# A nanobody against a glycerophosphodiester phosphodiesterase

A leucine on the target's last helix lay at the heart of the site, touched by the starting nanobody's CDR1, CDR3 and framework. The target was a glycerophosphodiester phosphodiesterase from Actinomycetes, possibly just one domain of it. Every structure and binding effect described here was a computational prediction, not a measurement.

Target sequence: GGHGVNARIMSFSSVALARVAAAAPQYPRVFLFERGLVLRGRLRPGAPLPGGARIAGPGIELVRARPGLVTRLRELGHQVHVWTVDEPADVELCLELGVSAIITNRPAEVLAQLGR

Starting nanobody: DVQLVESGGGLVQAGGSLRVSCAASGRTLSNYLAGWFRQAPGKEREFVAAILFEGGKTYYADSVKGRFTISRDSAKNTVYLQMNSLKPEDTAVYYCAAARNGNIDTGILELLKIYWGQGTQVTVSS

In silico complex, binder last:
């Protein structure tokens, strides 16, 4: 219909994302992942995101440790949404890397920093 | 795209009050964190106040707490800043700003897409 729900489906589970893609393809999907997944070799740079997700959702610890991963994900055409970004230095890092969105517990403080 | 237009600025004596408004068009602000910044001559732009359109939670810079009140009117897609007990140091161009918030509980913001108004001048004479 003409009334869009402004929702994203976010999951650590590739199976869950695949089920959403089949059942409700109109919702954007974010694959959430963290440093341990990458260290265990379960997500390689350059591989398609699980469940057909177009948005990569790396955790802030991974972004700090491997900022080049964000650059590579963007080069592959993925939007990057980082979680959970509450510290000013982490906000600056996300800006430098060209992320599309952050997930934060401090939305007004982040807005204040971005708007200076 | 969201277009933001401020109005209501002007000249006011110290101790006086003024209300500035920010009307949004293009999209409803229902999924936005919206608010106000100000910039005095020779100074960096600084945060003044913000409101989560969904739910109505408000945030204020310490310098304006107790004097300024931010509010919104969802039907008019408009954000207001009521400024009381004005001081000469409140003199600035006041800018409306909005950033998308996709989920009130998680605070998702679109970092590269802050929408800005053109600004409205507020001058407080001593």
């Amino acid at each position: 219909g003409g009334h869009g729900v402004n929702a994203r489906i976010m999951s650590f589970s590739s199976v869950a994302l695949a089920r959403v893609a089949a059942a409700a393809p109109q919702y954007p999907r974010v694959f959430l992942f963290e440093r341990g997944l990458v260290l265990r070799g379960r997500l390689r740079p350059g591989a398609p995101l699980p469940g057909g997700a177009r948005i990569a959702g790396p955790g802030i610890e991974l972004v700090r440790a491997r900022p080049g991963l964000v650059t590579r994900l963007r080069e592959l055409g993925h939007q990057v949404h980082v979680w959970t970004v509450d510290e000013p230095a982490d906000v600056e890092l996300c800006l430098e890397l060209g992320v599309s969105a952050i997930i934060t517990n401090r939305p007004a403080e982040v807005l204040a920093q971005l708007g200076r | 795209d969201v277009q933001l237009v401020e109005s209501g600025g002007g000249l006011v004596q110290a101790g006086g009050s003024l209300r500035v408004s920010c009307a949004a068009s293009g999209r409803t602000l229902s999924n936005y964190l919206a608010g106000w910044f100000r910039q005095a001559p020779g100074k960096e732009r600084e945060f003044v106040a913000a409101i989560l359109f969904e739910g109505g939670k408000t945030y204020y810079a310490d310098s304006v707490k107790g004097r300024f009140t931010i509010s919104r009117d969802s039907a008019k897609n408009t954000v207001y800043l009521q400024m009381n007990s004005l001081k000469p140091e409140d003199t600035a161009v006041y800018y409306c700003a909005a950033a998308r918030n996709g989920n009130i509980d998680t605070g998702i913001l679109e970092l590269l897409k802050i929408y800005w108004g053109q600004g409205t001048q507020v001058t407080v004479s001593s």

Residues are numbered sequentially along each chain, not by an antibody scheme. Each design made one mutation to the best design so far and was compared with it.

Design 1. The mutation was L to A at position 33, in CDR1, where the leucine rested against target P107 and the central leucine, target L111. It probably impaired predicted binding severely, and was dropped. No reliable binding arrangement emerged, so the new contacts were unknown. Alanine was presumably too short to cover this nonpolar patch.

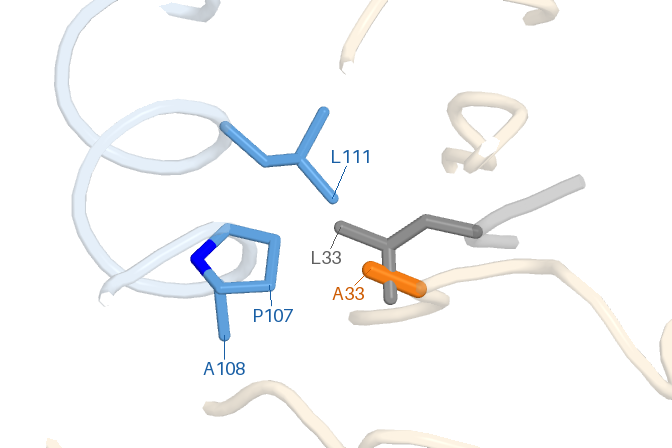
L to A at position 33 near target P107, A108 and L111, with the old side chain gray, the new one orange and target residues blue. Each close-up shows one of several predicted models, with close polar atoms joined by dashes; a bond that most other predictions lack is treated as absent in the text.

Design 2. The binder's own L111, in CDR3, lay against target V99, I102 and L114, and the mutation was L to N at position 111. When this was modeled, the complex was stabilized, giving a new best design so far. The asparagine made a backbone-to-backbone hydrogen bond with target S100, while binder L112 reached target L95 and I102. Binder I108 met target R8, and binder R100 no longer sat near that like charge. Removing the leucine may have let the loop settle with its neighbor in the nonpolar patch.

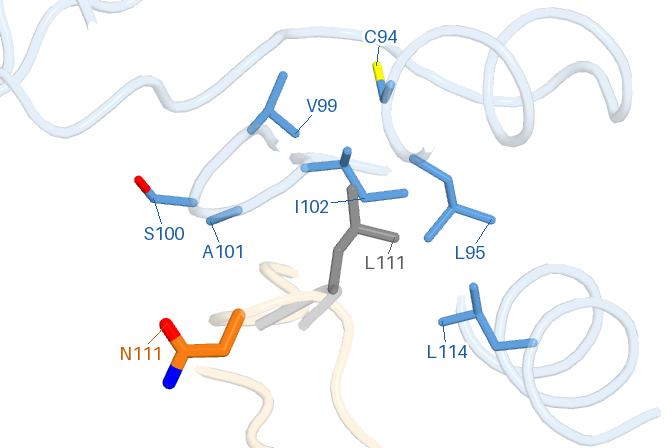
L to N at position 111, with target L95, V99, S100, I102 and L114.

Design 3. The mutation was I to V at position 104, a CDR3 residue with no lasting hold on the target. Per the model, binding moved neither up nor down, and isoleucine stayed. Valine made no consistent contact either, so the lost methyl group probably had little to do.

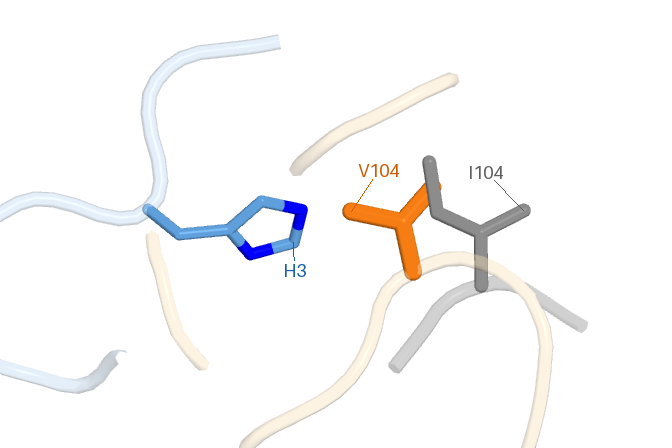
I to V at position 104, near target H3.

Design 4. N to T at position 111 replaced the residue whose backbone bonded to target S100. It was predicted to be neutral for binding, and asparagine was kept. Threonine only grazed target I102, without the S100 bond. This suggested that the earlier gain owed more to removing leucine than to asparagine itself.

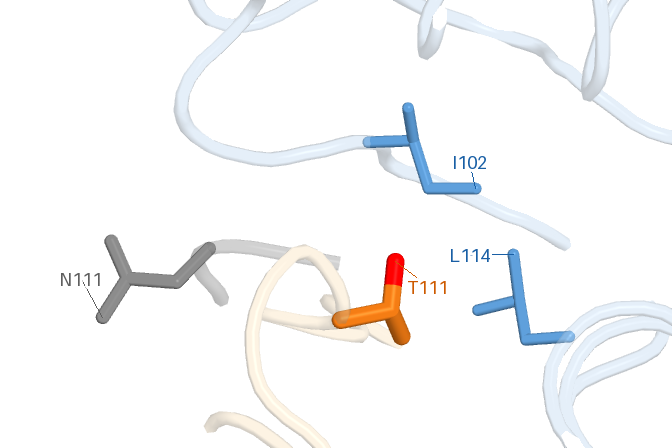
N to T at position 111 near target I102 and L114, with the old binder overlaid on the new pose.

Design 5. Binder L112, in CDR3, nestled among target C94, L95, V99 and I102, and the mutation was L to S at position 112. By prediction it was likely detrimental to binding, and it was discarded. Serine kept no regular contact with the target, probably being too small and polar for this hydrophobic patch.

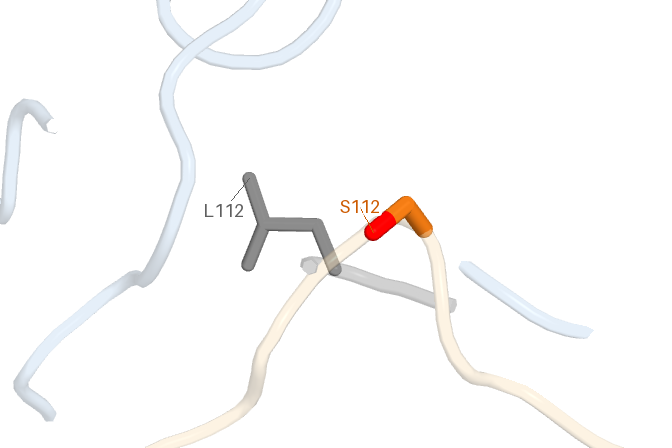
L to S at position 112, with the old binder overlaid on the new pose and no target residue near enough to draw.

Design 6. D to N at position 105 removed a negative charge from a CDR3 residue that did not engage the target. The predicted bottom line was unaffected binding, so aspartate remained. Asparagine also stayed clear, and the charge apparently had no important partner.

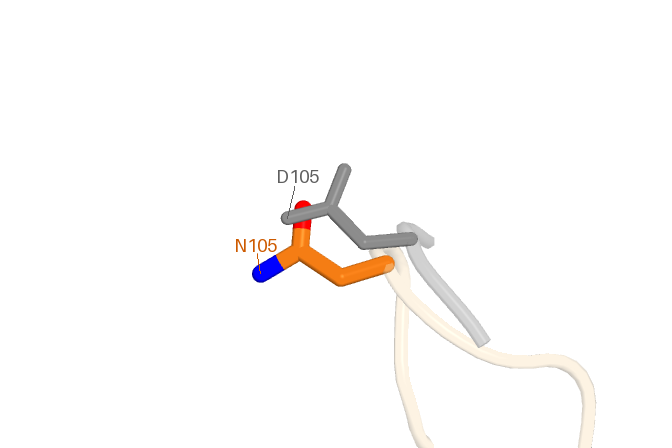
D to N at position 105, with no target residue within drawing range.

Design 7. The mutation was N to D at position 31, in CDR1, where the asparagine brushed target N6. It probably made no difference to modeled binding, and was not retained. Aspartate did form a hydrogen bond with target N6, but such a bond may only repay the cost of displacing water.

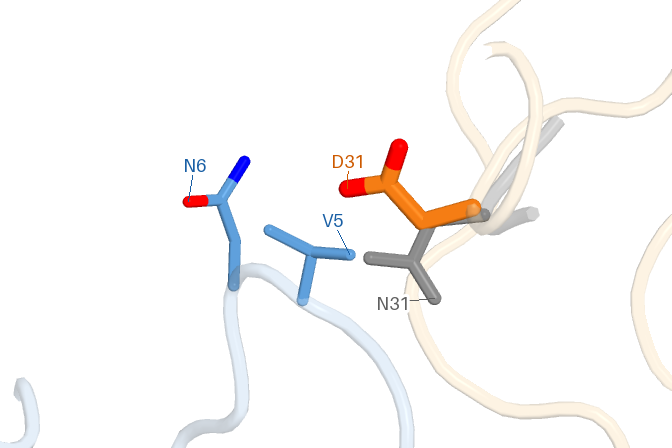
N to D at position 31, beside target V5 and N6.

Design 8. A to V at position 50 enlarged a CDR2 residue that lightly touched target L111. When it was modeled, the complex was destabilized, so alanine stayed. Valine pressed against target A108 and L111, and binder I108 lost touch with target R8. The branched side chain may have crowded the helix, so added contact need not mean a better fit.

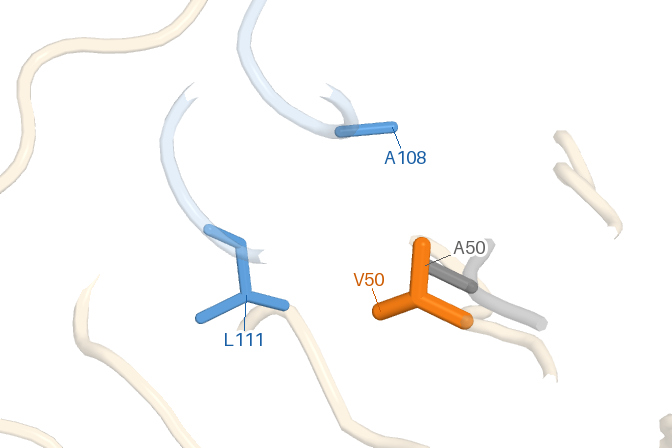
A to V at position 50, facing target A108 and L111.

Design 9. Binder T106, in CDR3, skimmed target I103, T104 and N105, and the mutation was T to S at position 106. Per the model, binding held level, and threonine was kept. Serine still skimmed target T104 and N105, while binder I108 came away from target I103. Threonine's methyl group seemed dispensable.

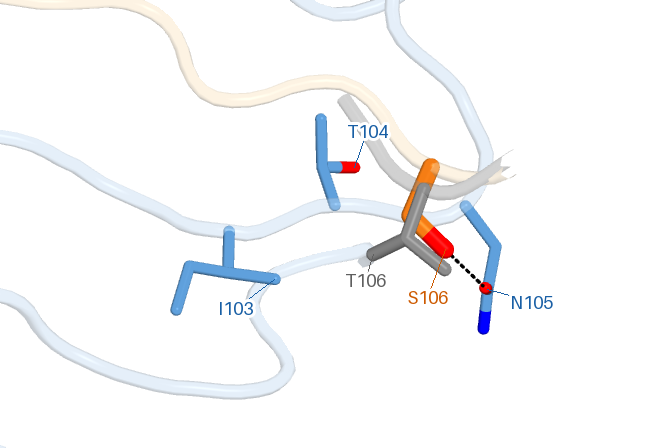
T to S at position 106, alongside target I103, T104 and N105.

Design 10. L to R at position 112 replaced the leucine set among target C94, L95, V99 and I102. In this binder it was predicted to be detrimental, and leucine stayed. Arginine lay against target L95 and hydrogen-bonded to its backbone, but lost the other partners. The salt bridge from binder E110 to target R8 also disappeared. Together with the serine result, this suggested that the patch needed nonpolar bulk, which length alone could not supply.

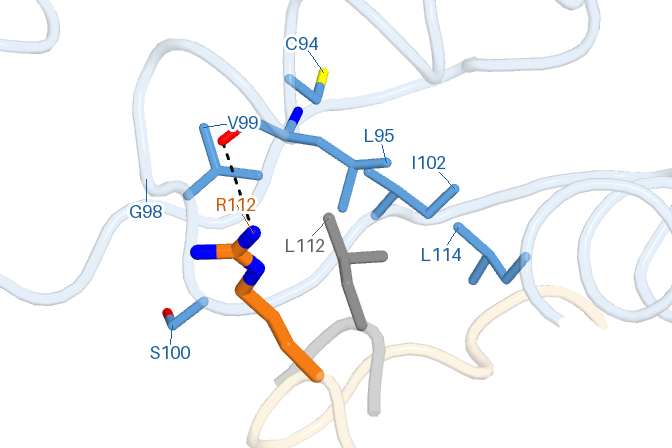
L to R at position 112, with target C94, L95, V99 and I102.

Design 11. I to V at position 108 shortened a CDR3 side chain that leaned on target R8 and I103. It was likely neutral for predicted binding, and was not carried forward. Valine held on to target I103 but not R8, so the latter contact seemed to contribute little.

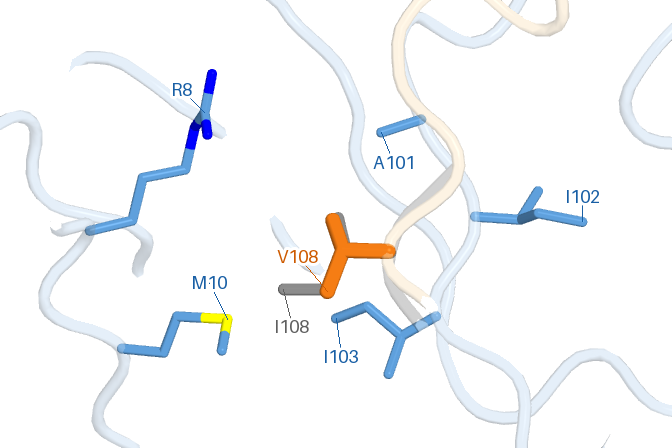
I to V at position 108, near target R8 and I103.

Design 12. The mutation was R to T at position 100, in CDR3, where the arginine just reached target N6. The computed bottom line was no real change in binding, and arginine remained. Threonine found no stable partner, while binder L109 gained contact with target I102 and binder I108 left target R8. The touch on N6 was apparently expendable.

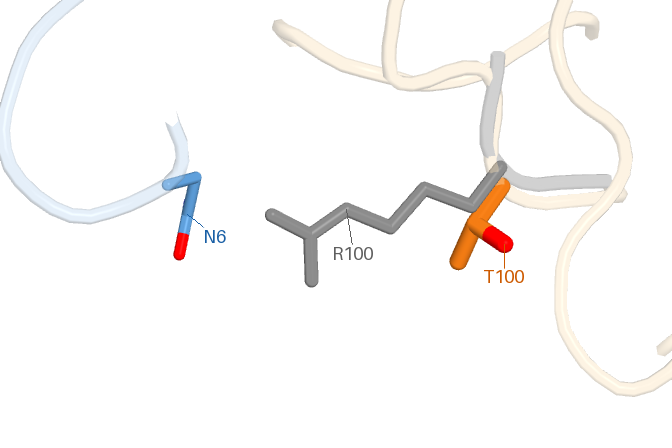
R to T at position 100, near target N6.

Design 13. Y to F at position 59 took the hydroxyl from a CDR2 ring that rested on target A108. This probably made no difference to predicted binding, and tyrosine was kept. Phenylalanine preserved the contact, though binder I108 again left target R8. The ring seemed sufficient against this small nonpolar residue.

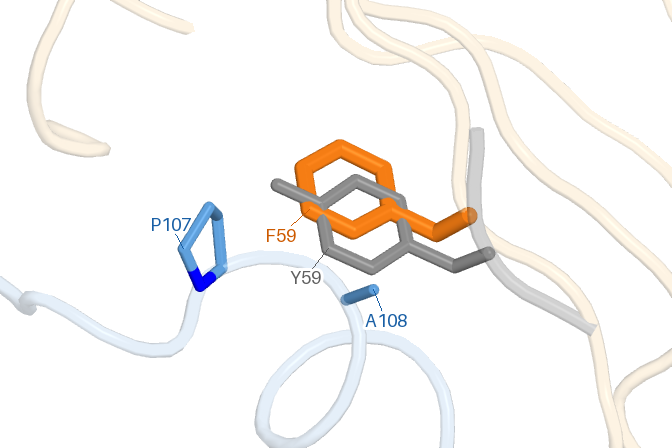
Y to F at position 59, beside target P107 and A108.

Design 14. Binder E110, in CDR3, lay against target R8 and formed a salt bridge with it, and the mutation was E to I at position 110. When this was modeled, the complex was stabilized, and it became the best design so far. Isoleucine met target P107, and its backbone hydrogen-bonded to that of target I102. Binder I108 moved from target R8 and I103 to P107, and took over the backbone bond to target T104 from binder G107. Binder I104 reached target I103. The loop appeared to have shifted along the target's strand, where strand-favoring isoleucine and nonpolar contact may have outweighed the salt bridge.

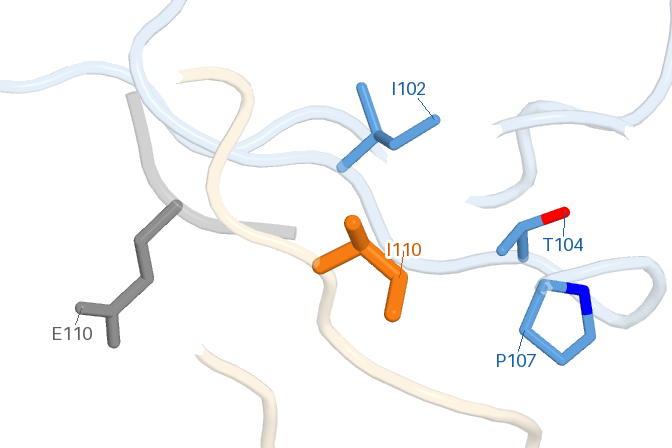
E to I at position 110 with target I102, T104 and P107, the old binder overlaid on the new pose.

Design 15. E to R at position 54 reversed the charge of a CDR2 residue with no persistent target contact. Per the model, binding went neither up nor down, so glutamate stayed. Arginine found no partner either, which probably explained the indifference, although binder L112 picked up target A101.

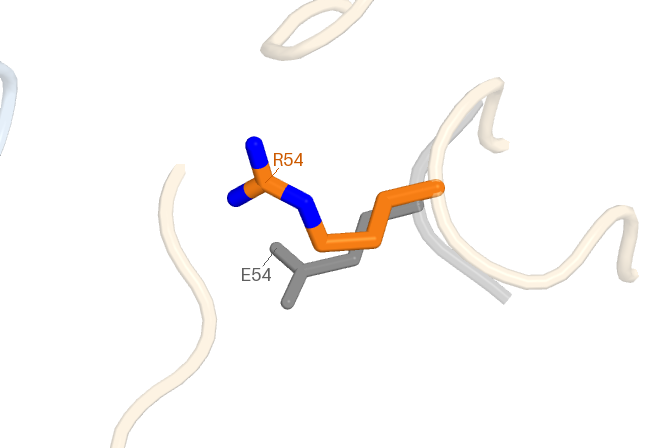
E to R at position 54, with no target residue nearby to draw.

Design 16. N to G at position 111 removed a side chain from a residue that by then only brushed target S100 and A101. It was predicted to be neutral for binding, and asparagine was retained. Glycine grazed the same residues and target L114, and binder L112 gained target A101. Binder R100 lost a hydrogen bond to target N6, and binder L109 left target I103. As with threonine, the result suggested that asparagine's side chain was not essential.

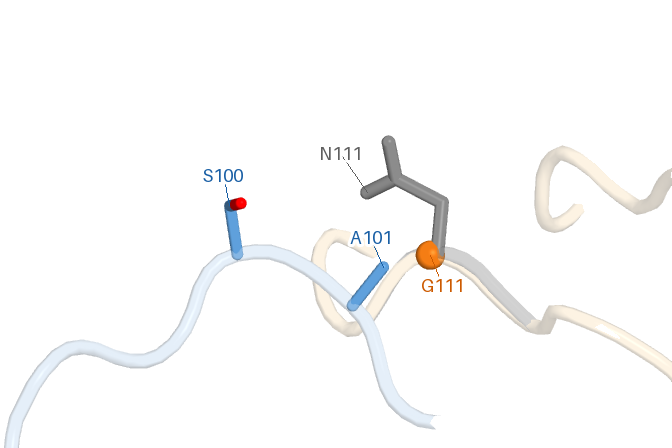
N to G at position 111, next to target S100 and A101.

The best design overall was design 14, carrying L to N at position 111 and E to I at position 110. It was predicted to bind better than the starting nanobody, with moderate confidence in its modeled interface.

Final nanobody: DVQLVESGGGLVQAGGSLRVSCAASGRTLSNYLAGWFRQAPGKEREFVAAILFEGGKTYYADSVKGRFTISRDSAKNTVYLQMNSLKPEDTAVYYCAAARNGNIDTGILINLKIYWGQGTQVTVSS

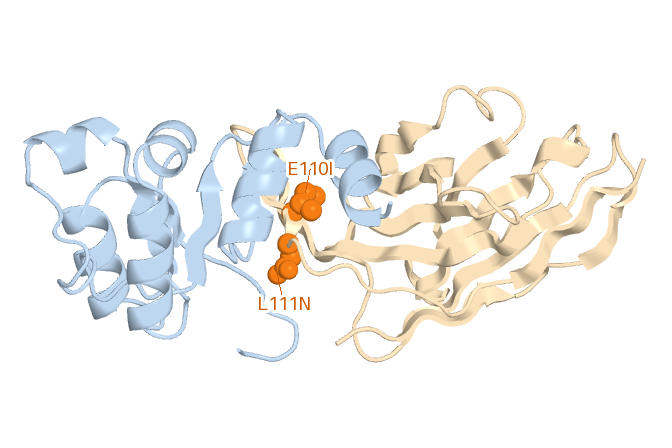
The final complex, with the target pale blue, the binder pale orange and the side chains that differ from the start as orange spheres.

The predictions favored a binder that covered two nonpolar patches and paired its CDR3 backbone with the target's strand. Leucine at binder position 33 covered target P107 and L111, and leucine at 112 covered target L95, V99, I102 and L114. Isoleucine was favored over glutamate at binder position 110, with the backbones of 108, 110 and 112 bonding to target T104, I102 and S100. Binder position 111 did better with asparagine than leucine, and accepted threonine or glycine. Either aromatic ring served at 59. Framework F37, F47, R45 and W116 also met the target's last helix, but were never varied.

The predictions argued against shrinking binder L33, putting a small polar or charged residue at 112, or enlarging A50 to valine. They offered little reward for pursuing polar contacts with target N6 or R8.